Client: A tyrosine sits on a strand at this site, wedged between two helices of an 81-residue minibinder. The target is an ASCH domain-containing protein from Segatella.

The target sequence, possibly one domain of the protein, is: MITVEDIQIKVYQLLKEKLKAVKLTGSVGYTRHDFTKEDVIILSKGSEGSSDLCAGSIVVNIHVPDIKRKKKDGSILYDINFPRLMEIRTATIEALNSYYNAEEGYNWVISHLDPATKEQDKDEHFFPVYLEIYIRHNK

The starting binder is: SVLARFRPRLAPFSPDQRRDIEFLFATFEHQGKLKREKGHLGMPAATQMKFFLDVAKTFSPRDRREFLRIFEEFSREIDAQ

Here is the predicted structure of the unmutated complex.
């Protein structure tokens, strides 16, 4: 039986290939190691079943460091890098859109998009992209 | 559920075809529920058609036509919820 984690690996493979042209300063992955880099991080939100369907969630978080500007007093102002966030999110949506695997019995849908969110205690913002994952019951 | 009401309409299809059609319909119904109850995006028509074609690609032309007819009726019923 395929799991949400198996599908998480497929999402990783697609993004790693499809985001090459975007040239992230960091990586596509599951965890972050350097918070000064651009990373695309794939998280599982779990699953639950019904008689007809197992549904789960994957969230793809697109992290981009803020733009640093030095003020006259020497302190640093950090601004959202909205153009870069949008560029990476557009490529991510294009890479993940409309996936259906009839043979293995799973699919996903981009279910909703949230606004850019300031990361707590870091000089970055991220865009979450939500996938609803569907897995066929073997009956 | 809407799928349960439609299940008898699938009797002419093979067991493998019925399994695949039921999975597609369950996906559509759950997405319809999320859109209605949680304000999610729903499935664009282009995505719905792509998923239909991915399921139907191994069907005979006759089975594909019948599947399309039932799919259109199912989609209308989901939208009416």
């Amino acid at each position: 039986m395929i799991t949400v984690e198996d599908i998480q690996i497929k999402v990783y493979q697609l993004l790693k290939e499809k985001l090459k042209a975007v040239k992230l300063t960091g990586s596509v992955g599951y965890t972050r190691h350097d918070f000064t880099k651009e990373d695309v991080i794939i998280l599982s939100k779990g699953s639950e079943g019904s008689s007809d369907l197992c549904a789960g969630s994957i969230v793809v978080n697109i992290h981009v460091p803020d733009i640093k500007r030095k003020k006259k007093d020497g302190s640093i102002l950090y601004d959202i890098n909205f153009p870069r966030l949008m560029e990476i999110r557009t490529a991510t949506i294009e890479a993940l859109n409309s996936y259906y695997n009839a043979e293995e019995g799973y699919n996903w849908v981009i279910s909703h998009l949230d606004p850019a969110t300031k990361e707590q205690d870091k000089d970055e913002h991220f865009f979450p992209v939500y996938l609803e994952i569907y897995i066929r019951h073997n009956k | 559920s809407v799928l349960a009401r439609f299940r008898p309409r699938l009797a002419p299809f093979s067991p493998d075809q019925r399994r695949d059609i039921e999975f597609l319909f369950a996906t559509f119904e759950h997405q319809g529920k999320l859109k209605r109850e949680k304000g999610h995006l729903g499935m664009p028509a282009a995505t719905q058609m792509k998923f239909f074609l991915d399921v139907a690609k191994t069907f005979s032309p006759r089975d594909r036509r019948e599947f399309l007819r039932i799919f259109e009726e199912f989609s209308r019923e989901i939208d009416a919820q």

How do they meet?

Consultant: That tyrosine is the target's Y100. Binder helix 2 lies across it and target Y134 and R136, helix 3 covers target S98 to Y100, and the connecting loop reaches target S111 and H112. The structures and the effects of every mutation are computed, not measured.

Client: Round one makes L24→F, H40→R and Q48→R in the binder. What happens?

Consultant: Together they are predicted to strengthen binding, and this design becomes the incumbent, the one new mutations build on. Binder H40 rests against target S111 and H112, whereas R40 hydrogen-bonds to H112 and forms a salt bridge with target E132. Binder F24 only grazes target Y100, where leucine packs against it, and position 48 has no lasting contact either way. The arginine at 40 is a plausible contributor, but its effect is not isolated.

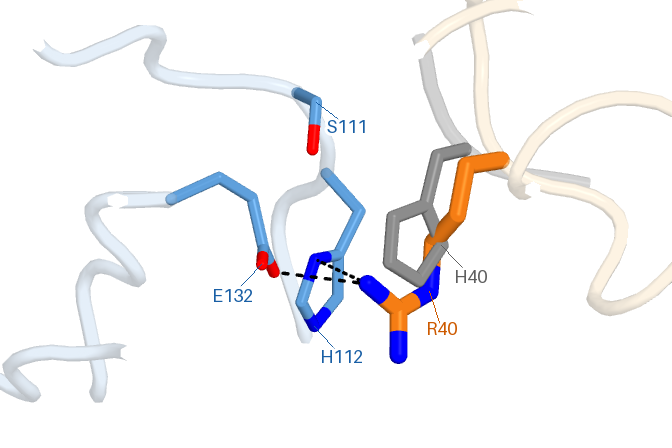
Binder H40→R beside target S111, H112 and E132, with the old side chain gray, the new one orange and target residues blue. Each close-up shows one of several predicted models, with close polar atoms joined by dashes; the text follows the consensus of the predictions, so the two can differ.

Client: What about P44→R, in the loop?

Consultant: That design is less likely to bind, by the model, so proline stays. It brushes target V109 and I110, while arginine hydrogen-bonds to target N97 instead, and binder T47 loses touch with V109. Proline's rigidity may help shape the loop.

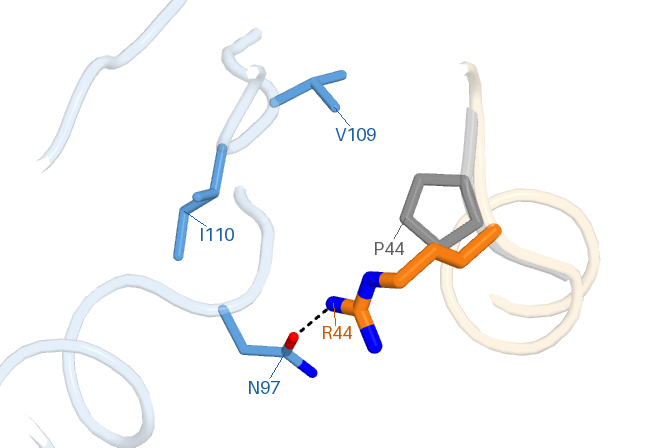
Binder P44→R with target N97, V109 and I110.

Client: And D54→E, on helix 3?

Consultant: Binding is predicted to strengthen, and E54 joins the incumbent. Both acids lie against target Y100, but glutamate is one carbon longer. Binder F24 now packs against Y100 too, and binder F23 and H30 reach target L53, although some contacts elsewhere disappear. The extra length may let both helices settle better.

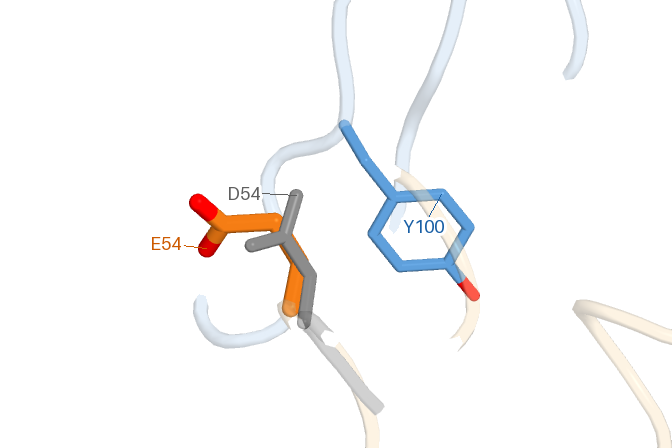
Binder D54→E next to target Y100.

Client: How does F23→I, on helix 2, fare?

Consultant: It is predicted to weaken binding greatly and is dropped. The phenylalanine ring nestles among target L53, Y100, G105, Y106, Y134, I135 and R136. With isoleucine, the binder cannot be placed reliably, so there are no new contacts to compare. A short, branched side chain probably cannot fill the ring's space.

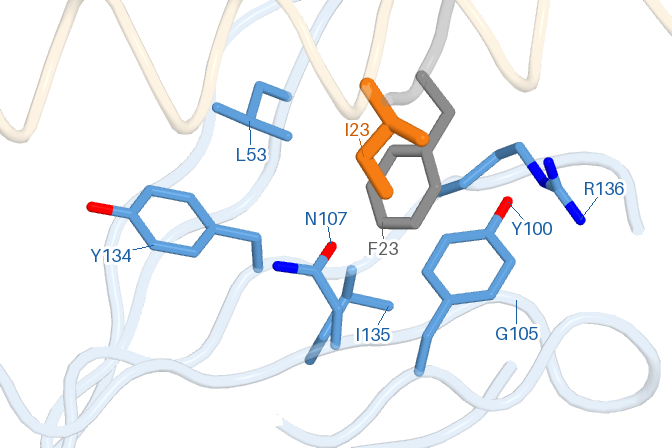
Binder F23→I amid target L53, Y100, G105, Y134 and R136.

Client: Round five combines R40→E, G42→I and F51→Q. What is the result?

Consultant: By the model, this variant is far less likely to bind, and the incumbent stands. On helix 3, binder F51 spans target S98, Y99, Y100, N107 and V109, of which glutamine keeps only Y100. In the loop, E40 gives up arginine's contact with target H112, while I42 gains contacts with target I110 and H112 that glycine lacks. Hydrogen bonds to target Y134 and S98 also vanish. Losing the aromatic cover could be costly, but the mutations cannot be judged separately.

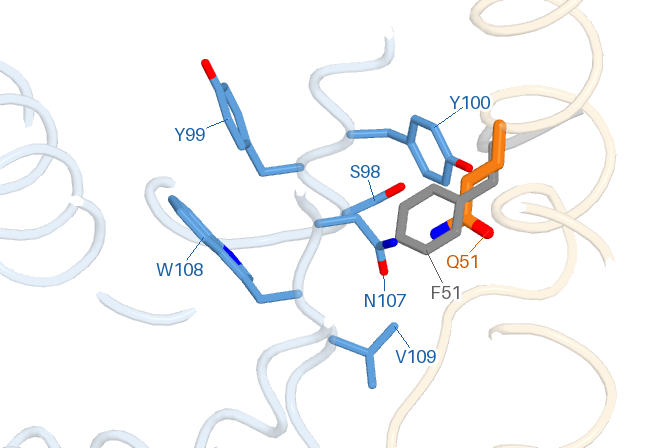
Binder F51→Q facing target S98, Y99, Y100, N107 and V109.

Client: What does Q31→F do on helix 2?

Consultant: It is predicted to weaken binding, so it is not kept. Glutamine lies against target V109 and Y134 and hydrogen-bonds to the latter. Phenylalanine keeps both neighbors, loses the bond and extends to target E132. The ring may be too bulky here, bringing a nonpolar surface up against an acid.

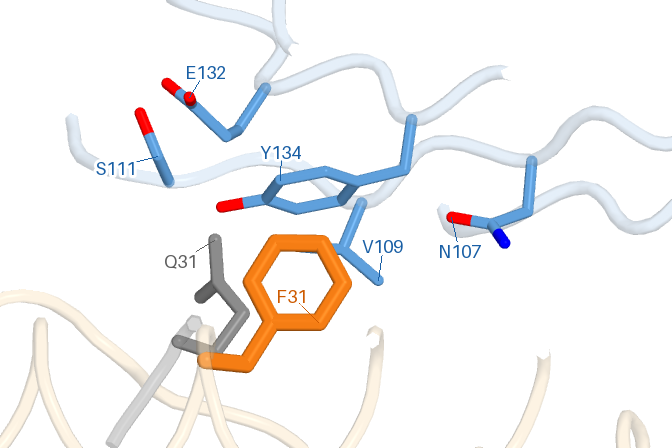
Binder Q31→F near target V109, E132 and Y134.

Client: And F23→E?

Consultant: Predicted binding weakens sharply, and the incumbent is unchanged. Glutamate forms a salt bridge with target R136 but abandons all the ring's other partners, and binder F24, H30 and Q31 lose packing too. A charge pair apparently cannot replace a well-fitted hydrophobic group.

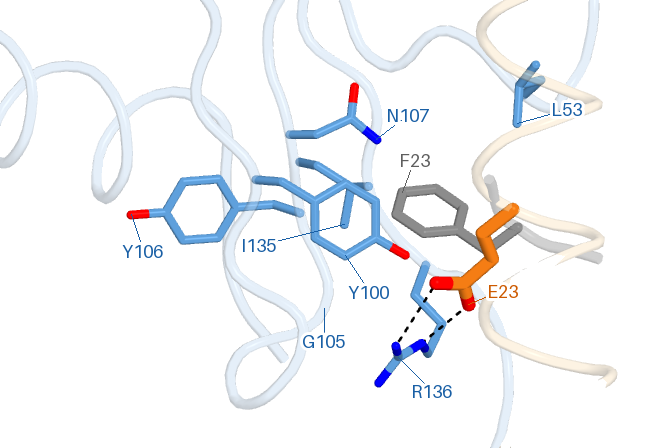
Binder F23→E with target L53, Y100, G105, Y106 and R136.

Client: What about F23→L?

Consultant: The model makes this design less likely to bind, so F23 stays. Leucine retains target Y100, G105, Y134, I135 and R136 but misses L53 and Y106. The setback is smaller than with isoleucine or glutamate, perhaps because a nonpolar side chain that branches farther from the backbone better mimics the ring.

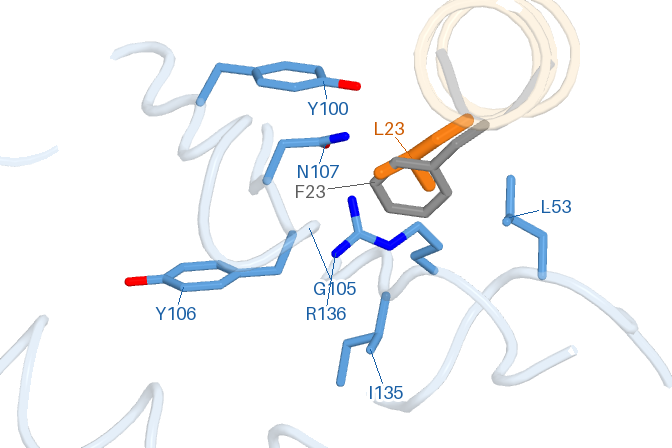
Binder F23→L among target L53, Y100, Y106, I135 and R136.

Client: Round nine brings F23→I, H30→F and F51→Y together. How does it go?

Consultant: The trio is predicted to weaken binding severely and is discarded. No dependable arrangement of the complex emerges. Phenylalanine cannot make binder H30's hydrogen bond to target Y134, and tyrosine adds a hydroxyl to the closely packed position 51. However, F23→I alone already causes a large drop, so this says little about the other two.

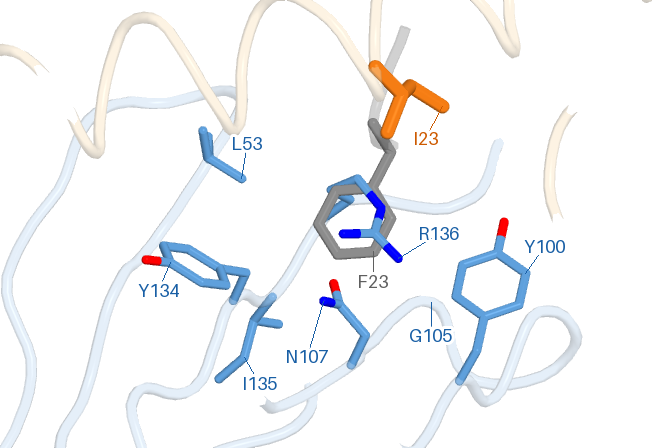
Binder F23→I surrounded by target L53, Y100, N107, Y134 and R136.

Client: How about Q31→I?

Consultant: This design is more likely to bind, by the model, and becomes the incumbent. Isoleucine keeps the packing against target V109 and Y134 without glutamine's hydrogen bond, so that bond appears dispensable. Binder L41 gains contact with target I110, and binder K50 adds a hydrogen bond to target S98, while binder T47 eases away from it. Set beside Q31→F, this suggests that the spot suits a compact hydrophobic side chain.

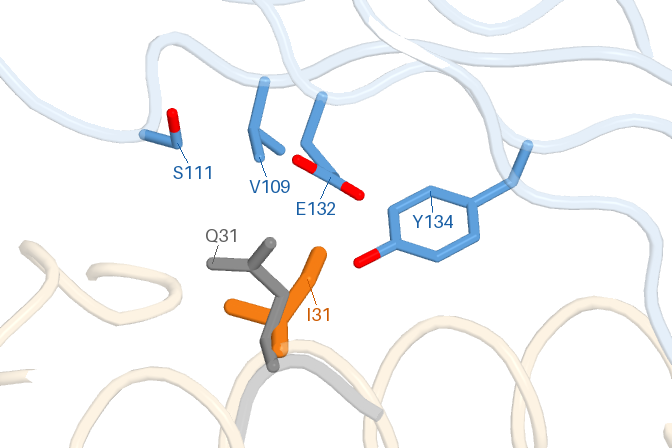
Binder Q31→I beside target V109, S111, E132 and Y134.

Client: What comes of D20→P, F51→L and E54→M?

Consultant: They are predicted to weaken binding greatly, and none is carried forward. In the incumbent, binder D20 pairs with target R136, while F51 and E54 flank target Y100. The variant has no trustworthy placement, so any explanation is tentative. Proline removes the charge and may distort helix 2, and leucine offers less surface than a ring.

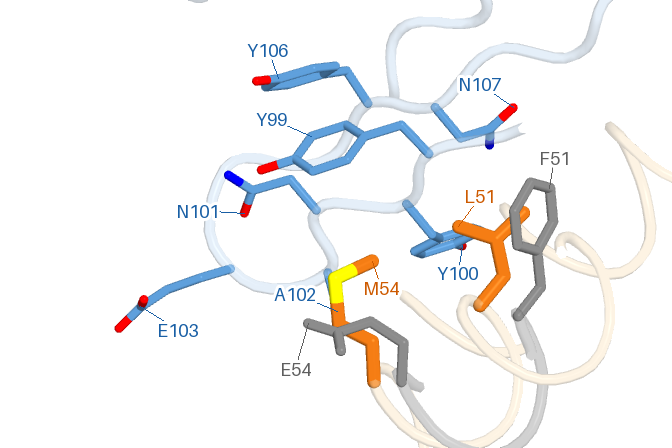
Binder F51→L and E54→M, laid onto the earlier design's pose, near target Y99, Y100, A102 and N107.

Client: And D20→K?

Consultant: The charge reversal is predicted to weaken binding, so D20 remains. Lysine trades the salt bridge with target R136 for one with target E103. Binder E54 picks up target A102, while binder T27 loses packing against target N107. Salt bridges seem not to be interchangeable, possibly because R136 also lines the space around binder F23.

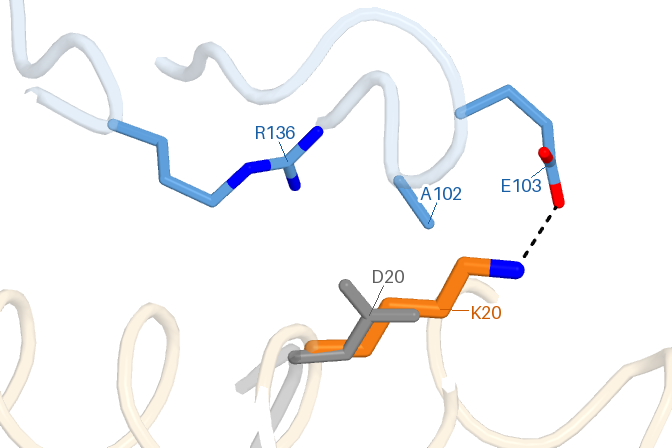
Binder D20→K with target A102, E103 and R136.

Client: Round thirteen has R19→D, T27→F and T47→M. What is the verdict?

Consultant: The variant is much less likely to bind, by the model, and is set aside. Its position on the target is too uncertain to read contacts from. In the incumbent, binder R19 lies against target R136, and T47 skims target S98 and V109. Binder T27 fits against target Y134 and N107, hydrogen-bonding to the latter. A ring there would remove that bond and might crowd the interface, though this round cannot single it out.

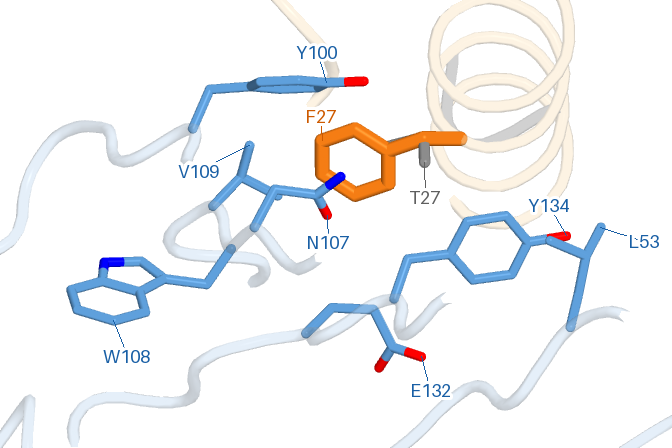
Binder T27→F facing target Y100, N107, V109 and Y134.

Client: What does R19→V do?

Consultant: Predicted binding is essentially unchanged, and the incumbent keeps R19. Valine removes a positive charge from beside target R136 and touches target K139 instead. Binder D20 gains a salt bridge with K139, and binder E54 reaches target A102. These changes look helpful, so the contacts do not explain the flat result.

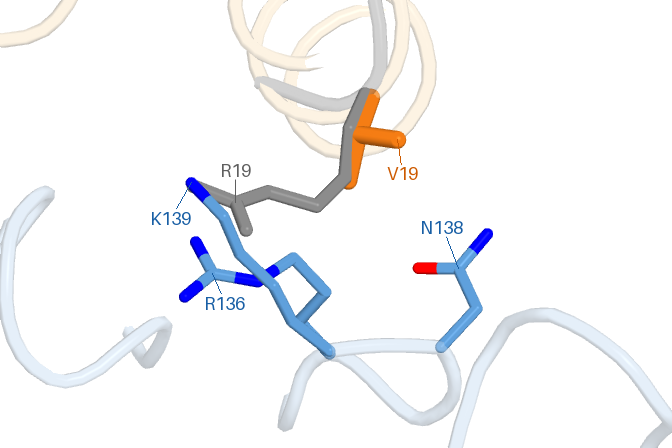
Binder R19→V near target R136, N138 and K139.

Client: And F23→M?

Consultant: A large weakening of binding is predicted, so phenylalanine is retained. The ring's contacts, from target L53 across to R136, give way to a complex that cannot be modelled with confidence. Methionine is hydrophobic but flexible, which suggests that shape matters here as well as greasiness.

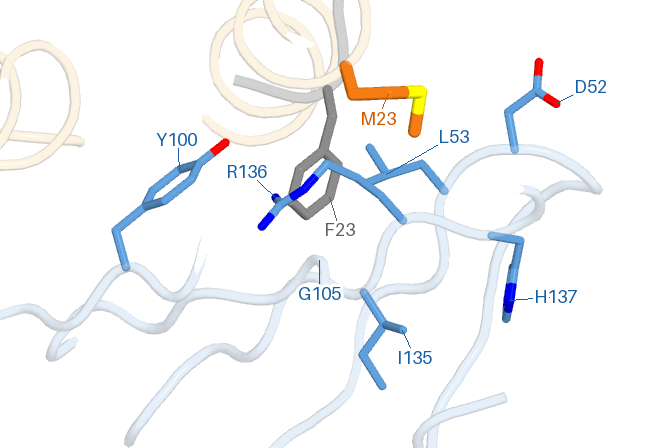
Binder F23→M amid target L53, Y100, G105, I135 and R136.

Client: What happens with F24→W, R40→H and E54→L?

Consultant: That combination is far less likely to bind, by the model, and the incumbent holds. Tryptophan loses phenylalanine's contact with target Y100, although leucine at 54 still touches that tyrosine. Histidine stays against target S111 and H112 but lacks arginine's hydrogen bond to H112. Binder T27, L41 and K50 also lose interactions. The loosening is widespread and cannot be assigned to one mutation.

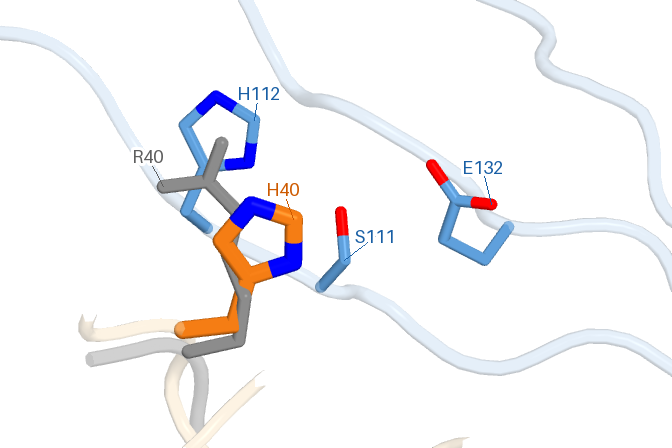
Binder R40→H beside target S111, H112 and E132.

Client: Which design comes out best overall?

Consultant: The one carrying L24→F, Q31→I, H40→R, Q48→R and D54→E. By the model, it is far more likely to bind than the starting design, and its interface is predicted with confidence.

Its sequence is: SVLARFRPRLAPFSPDQRRDIEFFFATFEHIGKLKREKGRLGMPAATRMKFFLEVAKTFSPRDRREFLRIFEEFSREIDAQ

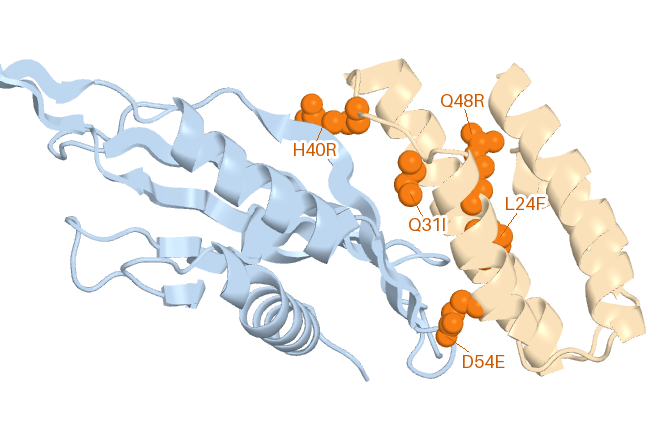
The whole final complex, with the target pale blue, the binder pale orange and the side chains that differ from the start as orange spheres.

Client: So what does this target want from a binder?

Consultant: The predictions favor closely fitted hydrophobic packing around target Y100 and Y134, edged by polar contacts. The clearest preference is phenylalanine at binder position 23, where leucine costs less than isoleucine, methionine or glutamate, but all fall short. Single mutations also support compact isoleucine at 31, glutamate over aspartate at 54, aspartate over lysine at 20 opposite target R136, and proline over arginine at 44. Position 19 accepts either arginine or valine.

The evidence is less direct for binder F24 and F51 against target Y100, and for the hydrogen bonds from binder T27, H30 and R40 to target N107, Y134 and H112, respectively, because those positions change only in combinations. The predictions favor keeping them, and avoiding a bulky ring at 31, a positive charge at 20 and, above all, the loss of the aromatic ring at 23.